Researcher: The target is Prophage Lp1 protein 19, from Lactobacillaceae: MKQGYFVDLKTTADIYKGYWNEESREREPFVYAYNYQLQMAVYQELIKQQFGVMCKPYIVAVSKQDPPDKQAIDLPEYRLTNAMNQILDSQQHIQDVIKGEADPIQCGHCAYCRSTKKLESVVSADDLLID

The starting design is a 76-residue minibinder: GPNLIIFIPRDLSAKEYKARAQALIALIKKEMSGENARKIIEGLEKIVNSDMSSKEILEALDELEKQGLIMLIYKN

The two are predicted to dock like this:
Amino acid sequence: MKQGYFVDLKTTADIYKGYWNEESREREPFVYAYNYQLQMAVYQELIKQQFGVMCKPYIVAVSKQDPPDKQAIDLPEYRLTNAMNQILDSQQHIQDVIKGEADPIQCGHCAYCRSTKKLESVVSADDLLID
Amino acid sequence: GPNLIIFIPRDLSAKEYKARAQALIALIKKEMSGENARKIIEGLEKIVNSDMSSKEILEALDELEKQGLIMLIYKN
Repeated sequence: MKQGYFVDLKTTADIYKGYWNEESREREPFVYAYNYQLQMAVYQELIKQQFGVMCKPYIVAVSKQDPPDKQAIDLPEYRLTNAMNQILDSQQHIQDVIKGEADPIQCGHCAYCRSTKKLESVVSADDLLID
Repeated sequence: GPNLIIFIPRDLSAKEYKARAQALIALIKKEMSGENARKIIEGLEKIVNSDMSSKEILEALDELEKQGLIMLIYKN
């Protein structure tokens, strides 16, 4: 086995719908609008830690349209790298606060703290089917 | 170690599982090769082409996992 893969199955209203991003002032696909690059980076790291395999992530999206649209989606490597660096920077800051090396007030509600708590609680229901 | 790990929700309809199986087949044909890839595709094609309930589809996926071909991680 030369390359590992993992696939996360997502449901979305419309795969090709654009979402406005207020910070970038651009439209972006659902993948980035929902920060799934962060989830993919976390899953990739967890799989590496548990199984010792660096797996390429894919999203398989199915729309809520009738008939359903479907698409296999990969992410550019820099999106995963940036997401992982963002997570690691925030994780290091949390450890520094615990050790008393950084001021907790300055950490506040950093982007990592807000983004990572959703990953720990498992993203599921509002992206899933209503039957 | 497993070649393919699939994070999959429970309680989808058969139609929804089949749509995902079709996309998985296309992905595997593009990215993987060898006997294990062929066996995974064969199992997924059976799911797509058969009149299976959602329960039967999950059982077929579990069988692929028992054969060591995939790993299933069920979400929520």

How does it sit on the target?

Modeller: Every structure and binding change here comes from a computer model judging predicted interfaces, not from measurement. The binder's first strand pairs with the target strand at Tyr5, Val7 and Leu9 through backbone hydrogen bonds. Binder Ile5 and Phe7 rest against target Phe6 and Ile47. The binder's first helix lies across target Tyr58, Val60 and Val62, and its Lys75 forms a salt bridge with target Asp8.

Researcher: With that as the working design, what happens if we swap binder Pro2 to Glu and Leu27 to Lys?

Modeller: The pair is predicted to weaken binding. Pro2 has no steady contact, while Leu27 leans on target Tyr58. The mutant cannot be placed reliably. A charge may suit that aromatic surface poorly, but neither swap is tested alone.

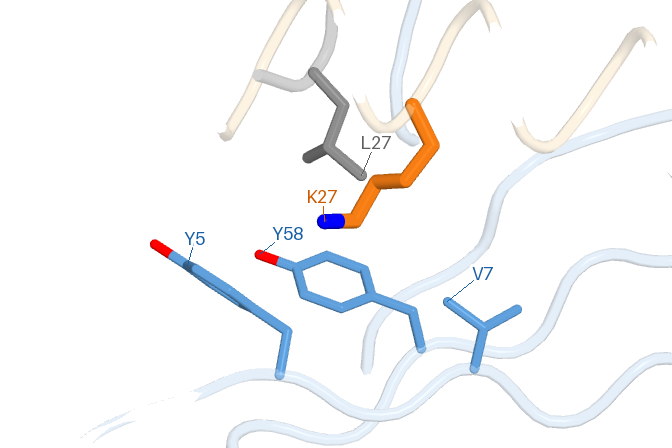
Binder Leu27 to Lys, with the old side chain gray, the new one orange, and target Tyr5, Val7 and Tyr58 blue. Each close-up shows one of several predicted models, with close polar atoms joined by dashes; only those that persist from model to model count as bonds in the text.

Researcher: What about binder Phe7 to Met?

Modeller: Predicted binding stays about level, so Phe7 remains. Methionine keeps the strand's hydrogen bonds and the contacts with target Phe6, Asp8 and Tyr43, losing Ile47. A flexible nonpolar chain seems able to stand in for the ring.

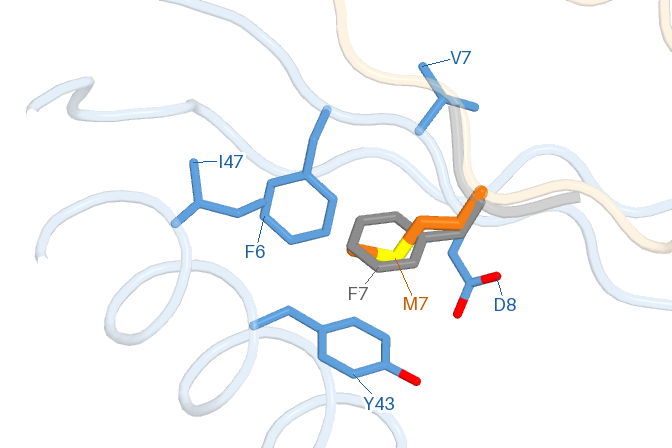
Binder Phe7 to Met beside target Phe6, Tyr43 and Ile47.

Researcher: And Leu4 to Trp with Lys75 to Val in the binder?

Modeller: They are predicted to leave binding much the same, and neither is kept. Leucine touches target Tyr5, and tryptophan also reaches Val7 and Tyr58. Valine gives up the salt bridge to target Asp8 and a hydrogen bond to the Leu9 backbone. Gain and loss may cancel.

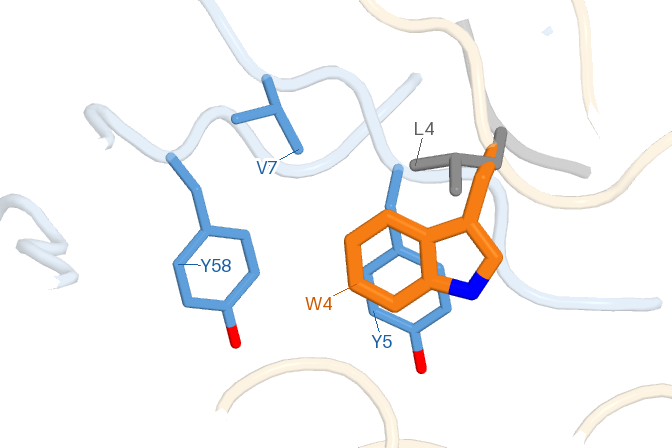
Binder Leu4 to Trp near target Tyr5, Val7 and Tyr58.

Researcher: Suppose the binder takes Phe7 to Trp, Glu16 to Phe and Ala23 to Leu.

Modeller: That is predicted to weaken binding. Beforehand, Phe7 lies against target Tyr43 and Ile47, binder Ala23 meets target Val60, and binder Glu16 has no regular partner. All three grow, so crowding is plausible, but there is no trustworthy bound structure to confirm it.

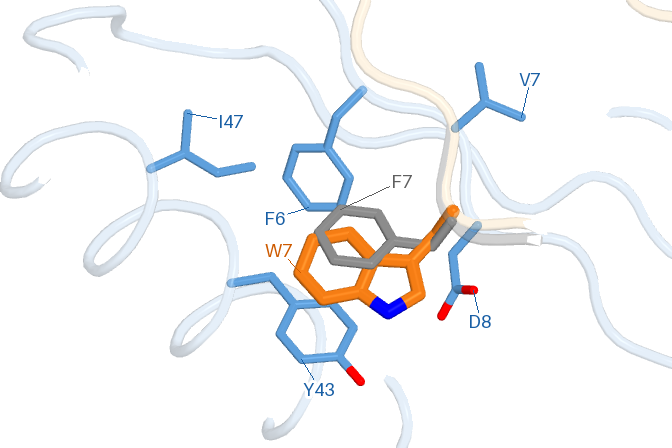
Binder Phe7 to Trp with target Phe6, Tyr43 and Ile47.

Researcher: How do binder Lys15 to Arg, Glu16 to Phe and Leu27 to Trp fare?

Modeller: No real change in binding is predicted, so the working design stands. Arginine keeps the salt bridge to target Asp66 but leaves Pro68, and phenylalanine only grazes target Val62 and Ser63. Tryptophan spreads from target Tyr58 onto Tyr5, Val7 and Ala72. The binder also shifts, and the wider coverage brings no net benefit.

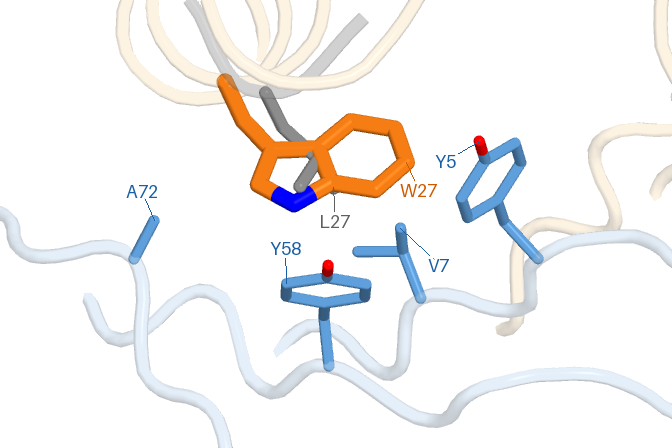
Binder Leu27 to Trp among target Tyr5, Val7, Tyr58 and Ala72.

Researcher: What does binder Lys75 to Arg do alone?

Modeller: Modelled binding is essentially unchanged, and lysine stays. Arginine still pairs with target Asp8 and still sits near the like charge of Lys10. Its hydrogen bond to the target Leu9 backbone is missing, apparently at little cost.

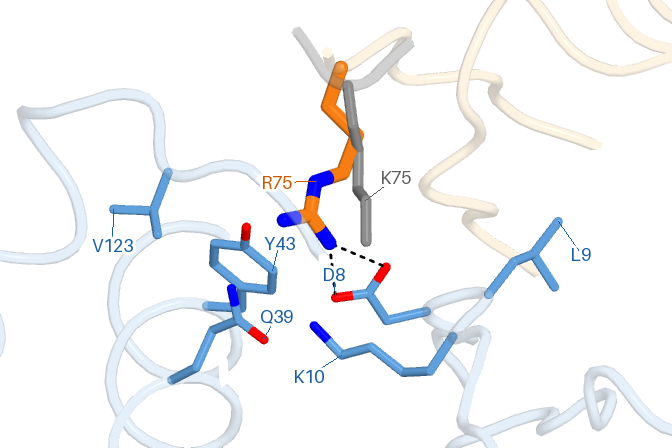
Binder Lys75 to Arg near target Asp8, Leu9 and Lys10.

Researcher: And Lys75 to Arg together with binder Phe7 to Val?

Modeller: Predicted binding again holds level, and neither is adopted. Arginine here keeps all of lysine's contacts. Valine falls short of target Tyr43 and Ile47 but preserves the backbone bonds to Val7 and Leu9, suggesting that strand pairing matters more than side-chain reach.

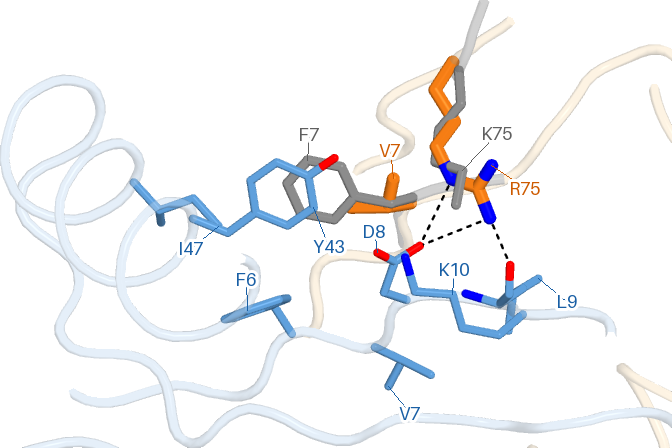
Binder Phe7 to Val and Lys75 to Arg with target Phe6, Asp8, Tyr43 and Ile47.

Researcher: What about binder Leu27 to Gly?

Modeller: This swap is predicted to weaken binding, and the mutant has no dependable placement. Glycine removes the side chain that meets target Tyr58, and it also tends to loosen helices. Either effect could be responsible.

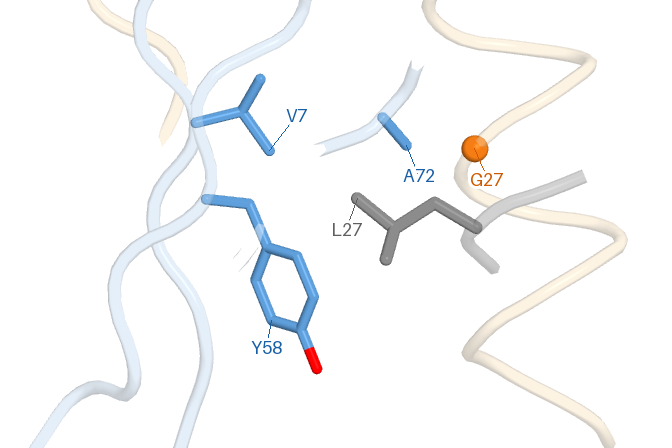
Binder Leu27 to Gly near target Val7, Tyr58 and Ala72.

Researcher: How about Leu4 to Pro, Ser13 to Thr and Met32 to Leu in the binder?

Modeller: Weaker binding is predicted, with the docking left uncertain. Leu4 and Met32 originally touch target Tyr5, while binder Ser13 has no lasting contact. Proline fits strands poorly and may disturb the pairing, though its effect is not isolated.

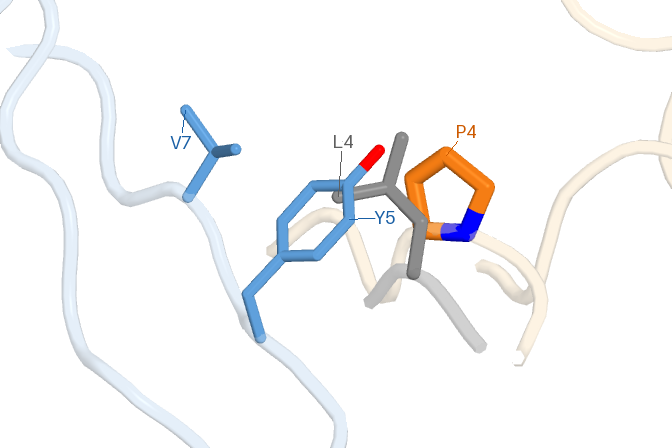
Binder Leu4 to Pro beside target Tyr5 and Val7.

Researcher: And binder Ile6 to Val with Gln22 to Arg?

Modeller: Binding is predicted to stay much as it is, so both are set aside. Either residue at position 6 only brushes target Val7 and Leu9. Glutamine rests against target Lys70, whereas arginine hardly meets it, perhaps because both are positive.

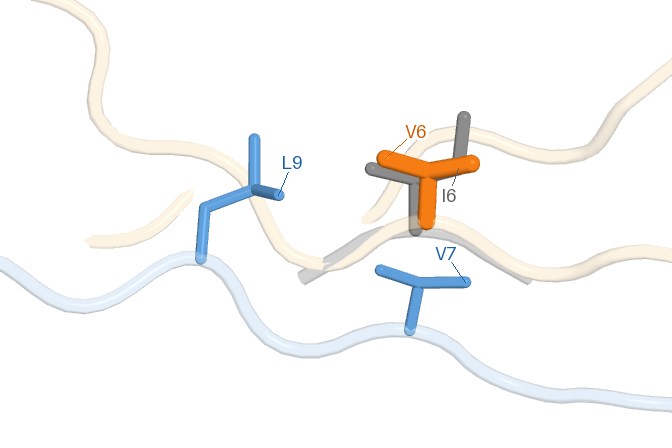
Binder Ile6 to Val near target Val7 and Leu9.

Researcher: What comes of binder Lys15 to Arg, Ala21 to Leu and Ile41 to Val?

Modeller: This mutant is predicted to strengthen binding greatly, and it becomes the working design. The contacts do not readily explain why. None of the new residues steadily touches the target, and position 15 loses target Asp66 and Pro68 in this prediction. Elsewhere, binder Leu27 gains target Val7 and Ala72, while binder Arg20 loses target Val60. The swaps may adjust how the binder's helices settle together, but none can take the credit alone.

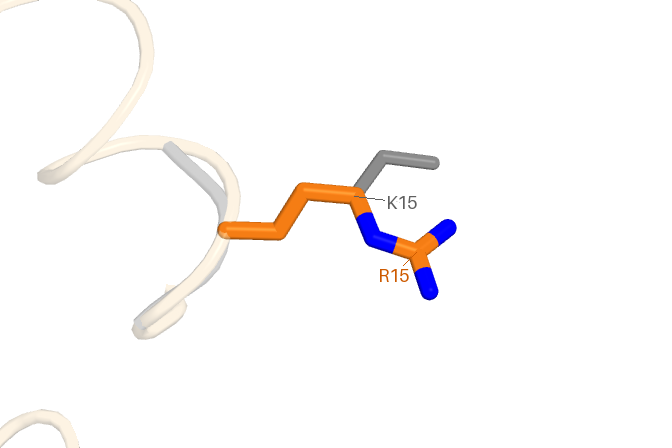
Binder Lys15 to Arg, with the old binder laid onto the new pose and no target residue near enough to draw.

Researcher: From there, what about binder Leu4 to Gly, Phe7 to Pro and Leu27 to Phe?

Modeller: They are predicted to weaken binding severely, and no credible complex emerges. The old residues cover target Tyr5, Phe6 and Tyr58, among others. Binder Phe7 also bonds through its backbone to target Val7 and Leu9. Proline lacks the amide hydrogen for that pairing, making it a likely contributor, though the other swaps may hurt too.

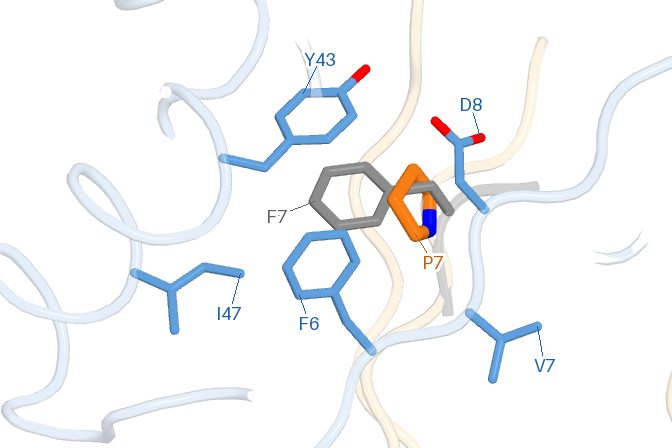
Binder Phe7 to Pro beside target Phe6, Val7 and Asp8.

Researcher: What does binder Leu12 to Glu do?

Modeller: It is predicted to weaken binding. This loop leucine has no steady target contact, and glutamate merely skims target Thr11. Some contacts even appear elsewhere, so the interface offers no clear explanation.

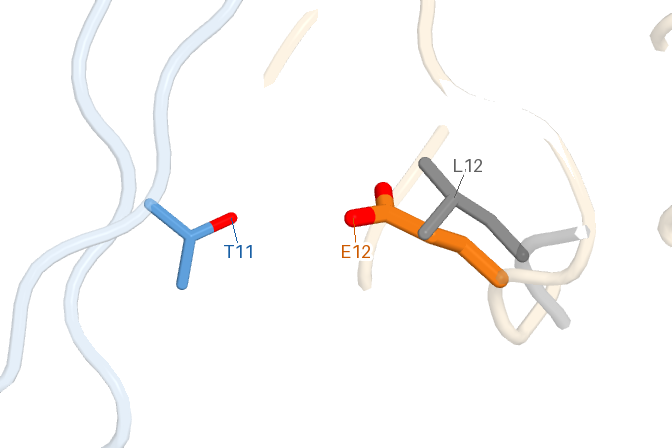
Binder Leu12 to Glu near target Thr11.

Researcher: And binder Ala19 to Glu with Met71 to Val?

Modeller: Together they are predicted to strengthen binding, and both join the working design. Alanine only grazes target Val62 and Lys70, while the longer glutamate settles against Pro68. Valine draws back from target Phe51, which binder Ile5 now meets. Added reach or repacking could each be the reason.

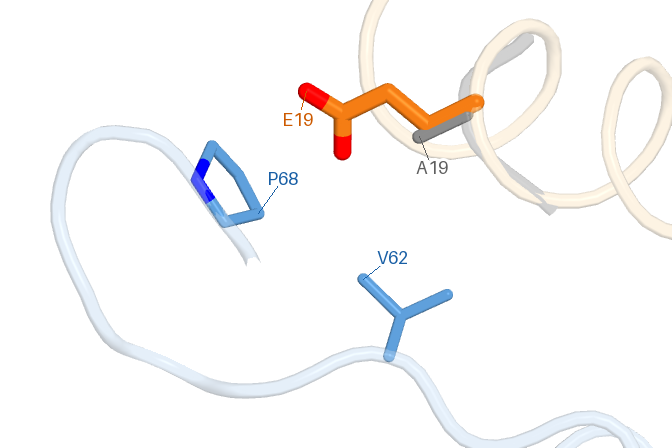
Binder Ala19 to Glu with target Val62 and Pro68.

Researcher: How do binder Pro2 to Val and Lys75 to Gly compare?

Modeller: Predicted binding weakens. Position 2 touches target Phe51 either way, but glycine loses the bonds to target Asp8 and Leu9. That loss may matter, although the earlier mutant with binder Val75 and Trp4 tolerates it. Glycine's flexibility or the missing proline could also contribute.

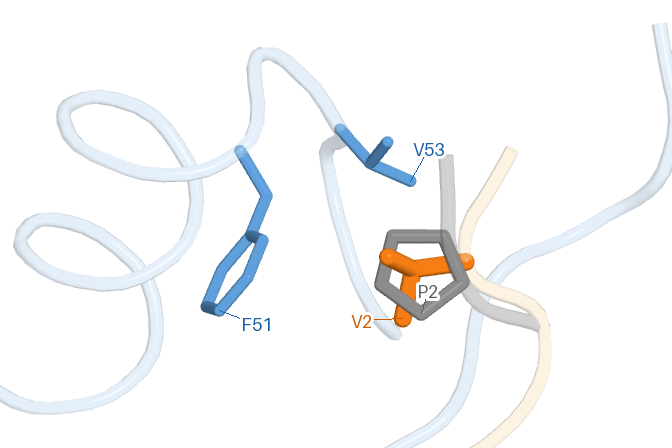
Binder Pro2 to Val near target Phe51 and Val53.

Researcher: What about binder Arg20 to Phe?

Modeller: That swap is predicted to strengthen binding, and it is carried forward. Arginine hydrogen-bonds to target Thr11 and touches Val62. Phenylalanine instead lies on target Val7, Leu9 and Val60, while binder Pro9 and Leu12 close onto target Leu9. This nonpolar patch probably gains more from being covered by a ring than it loses with the hydrogen bond.

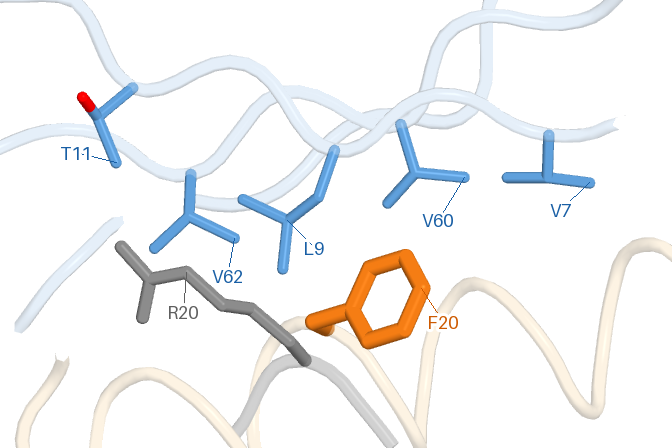
Binder Arg20 to Phe among target Val7, Leu9, Thr11, Val60 and Val62.

Researcher: And binder Glu16 to Asp?

Modeller: Little change in binding is predicted, so glutamate stays. In the working design it now touches target Val62 and forms a salt bridge with Lys64. The shorter aspartate keeps only the former, suggesting that this bridge adds little.

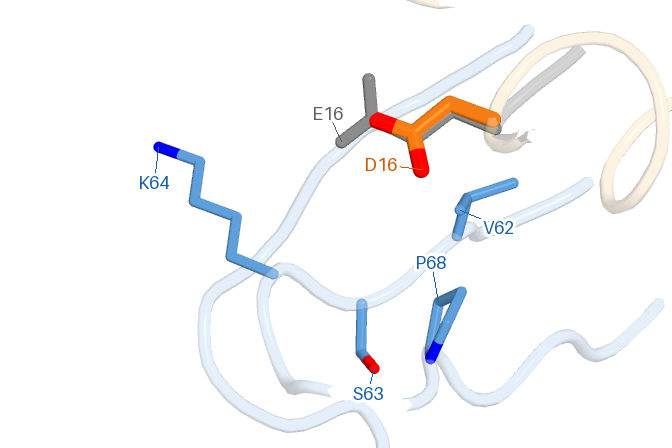
Binder Glu16 to Asp near target Val62 and Lys64.

Researcher: Suppose the binder takes Ile6 to Leu, Phe7 to Val and Arg15 to Ile.

Modeller: Computed binding is about the same, and none is kept. Leucine sits more fully on target Val7. Valine loses target Phe6, Tyr43 and Ile47 but maintains the strand pairing. Binder Arg15 by now bridges to target Asp66 and touches Pro67 and Pro68, of which isoleucine retains only Pro68. Either those contacts are dispensable or leucine compensates.

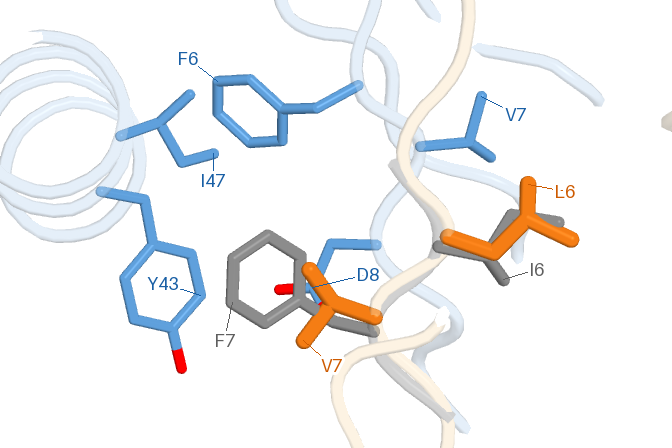
Binder Phe7 to Val and Ile6 to Leu with target Phe6, Val7, Tyr43 and Ile47.

Researcher: What about binder Glu19 to Arg with Phe20 to Ile?

Modeller: The pair is predicted to weaken binding. In the working design, Glu19 forms a salt bridge with target Lys70, and arginine puts a like charge there instead. Isoleucine keeps target Leu9 and Val60 but trades Val7 for Ala61 and Val62. Repulsion and the loss of the ring are both plausible causes.

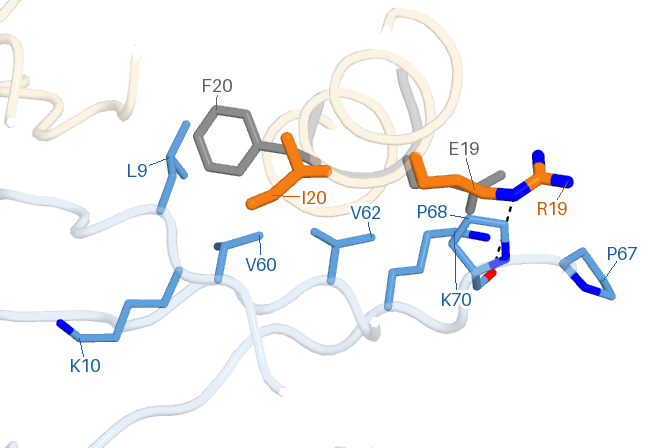
Binder Phe20 to Ile and Glu19 to Arg near target Leu9, Val60, Pro68 and Lys70.

Researcher: Which design comes out best overall?

Modeller: The binder carrying Lys15 to Arg, Ala19 to Glu, Arg20 to Phe, Ala21 to Leu, Ile41 to Val and Met71 to Val. It is predicted to bind far more strongly than the start, with a confidently modelled interface. Its sequence is: GPNLIIFIPRDLSAREYKEFLQALIALIKKEMSGENARKIVEGLEKIVNSDMSSKEILEALDELEKQGLIVLIYKN

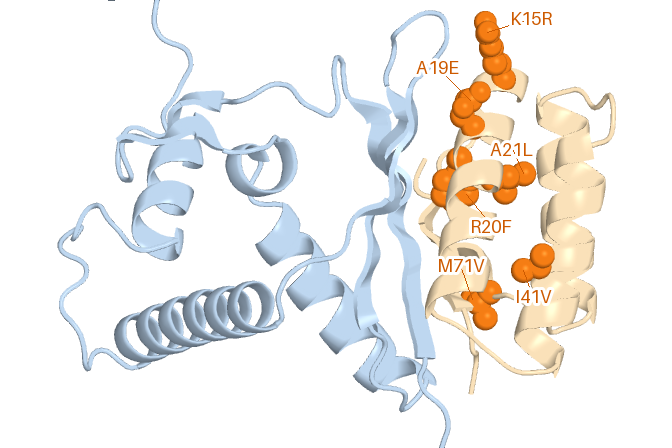
The final complex, with the target pale blue, the binder pale orange and side chains that differ from the start as orange spheres.

Researcher: So what does this target want from a binder?

Modeller: The predictions favor backbone pairing from binder positions 3, 5 and 7 to target Tyr5, Val7 and Leu9, with nonpolar side chains along the strand. Binder position 7 accepts Phe, Met or, in combination, Val. On the helix, they favor Phe20 over target Val7, Leu9 and Val60, and a substantial nonpolar residue at binder position 27 against target Tyr58. At the rim, binder Glu19 suits target Lys70, and Lys or Arg at binder position 75 suits target Asp8, though neither charge's value is isolated. Binder Leu21 and Val41 are worth keeping, since they arrive with Arg15 in the largest predicted gain.

The predictions argue against glycine at binder position 27 and glutamate at 12. Less certainly, because other swaps accompany them, they disfavor proline in the pairing strand, positive charges at 19 or 27, glycine at 75, and enlarging 7, 16 and 23 together.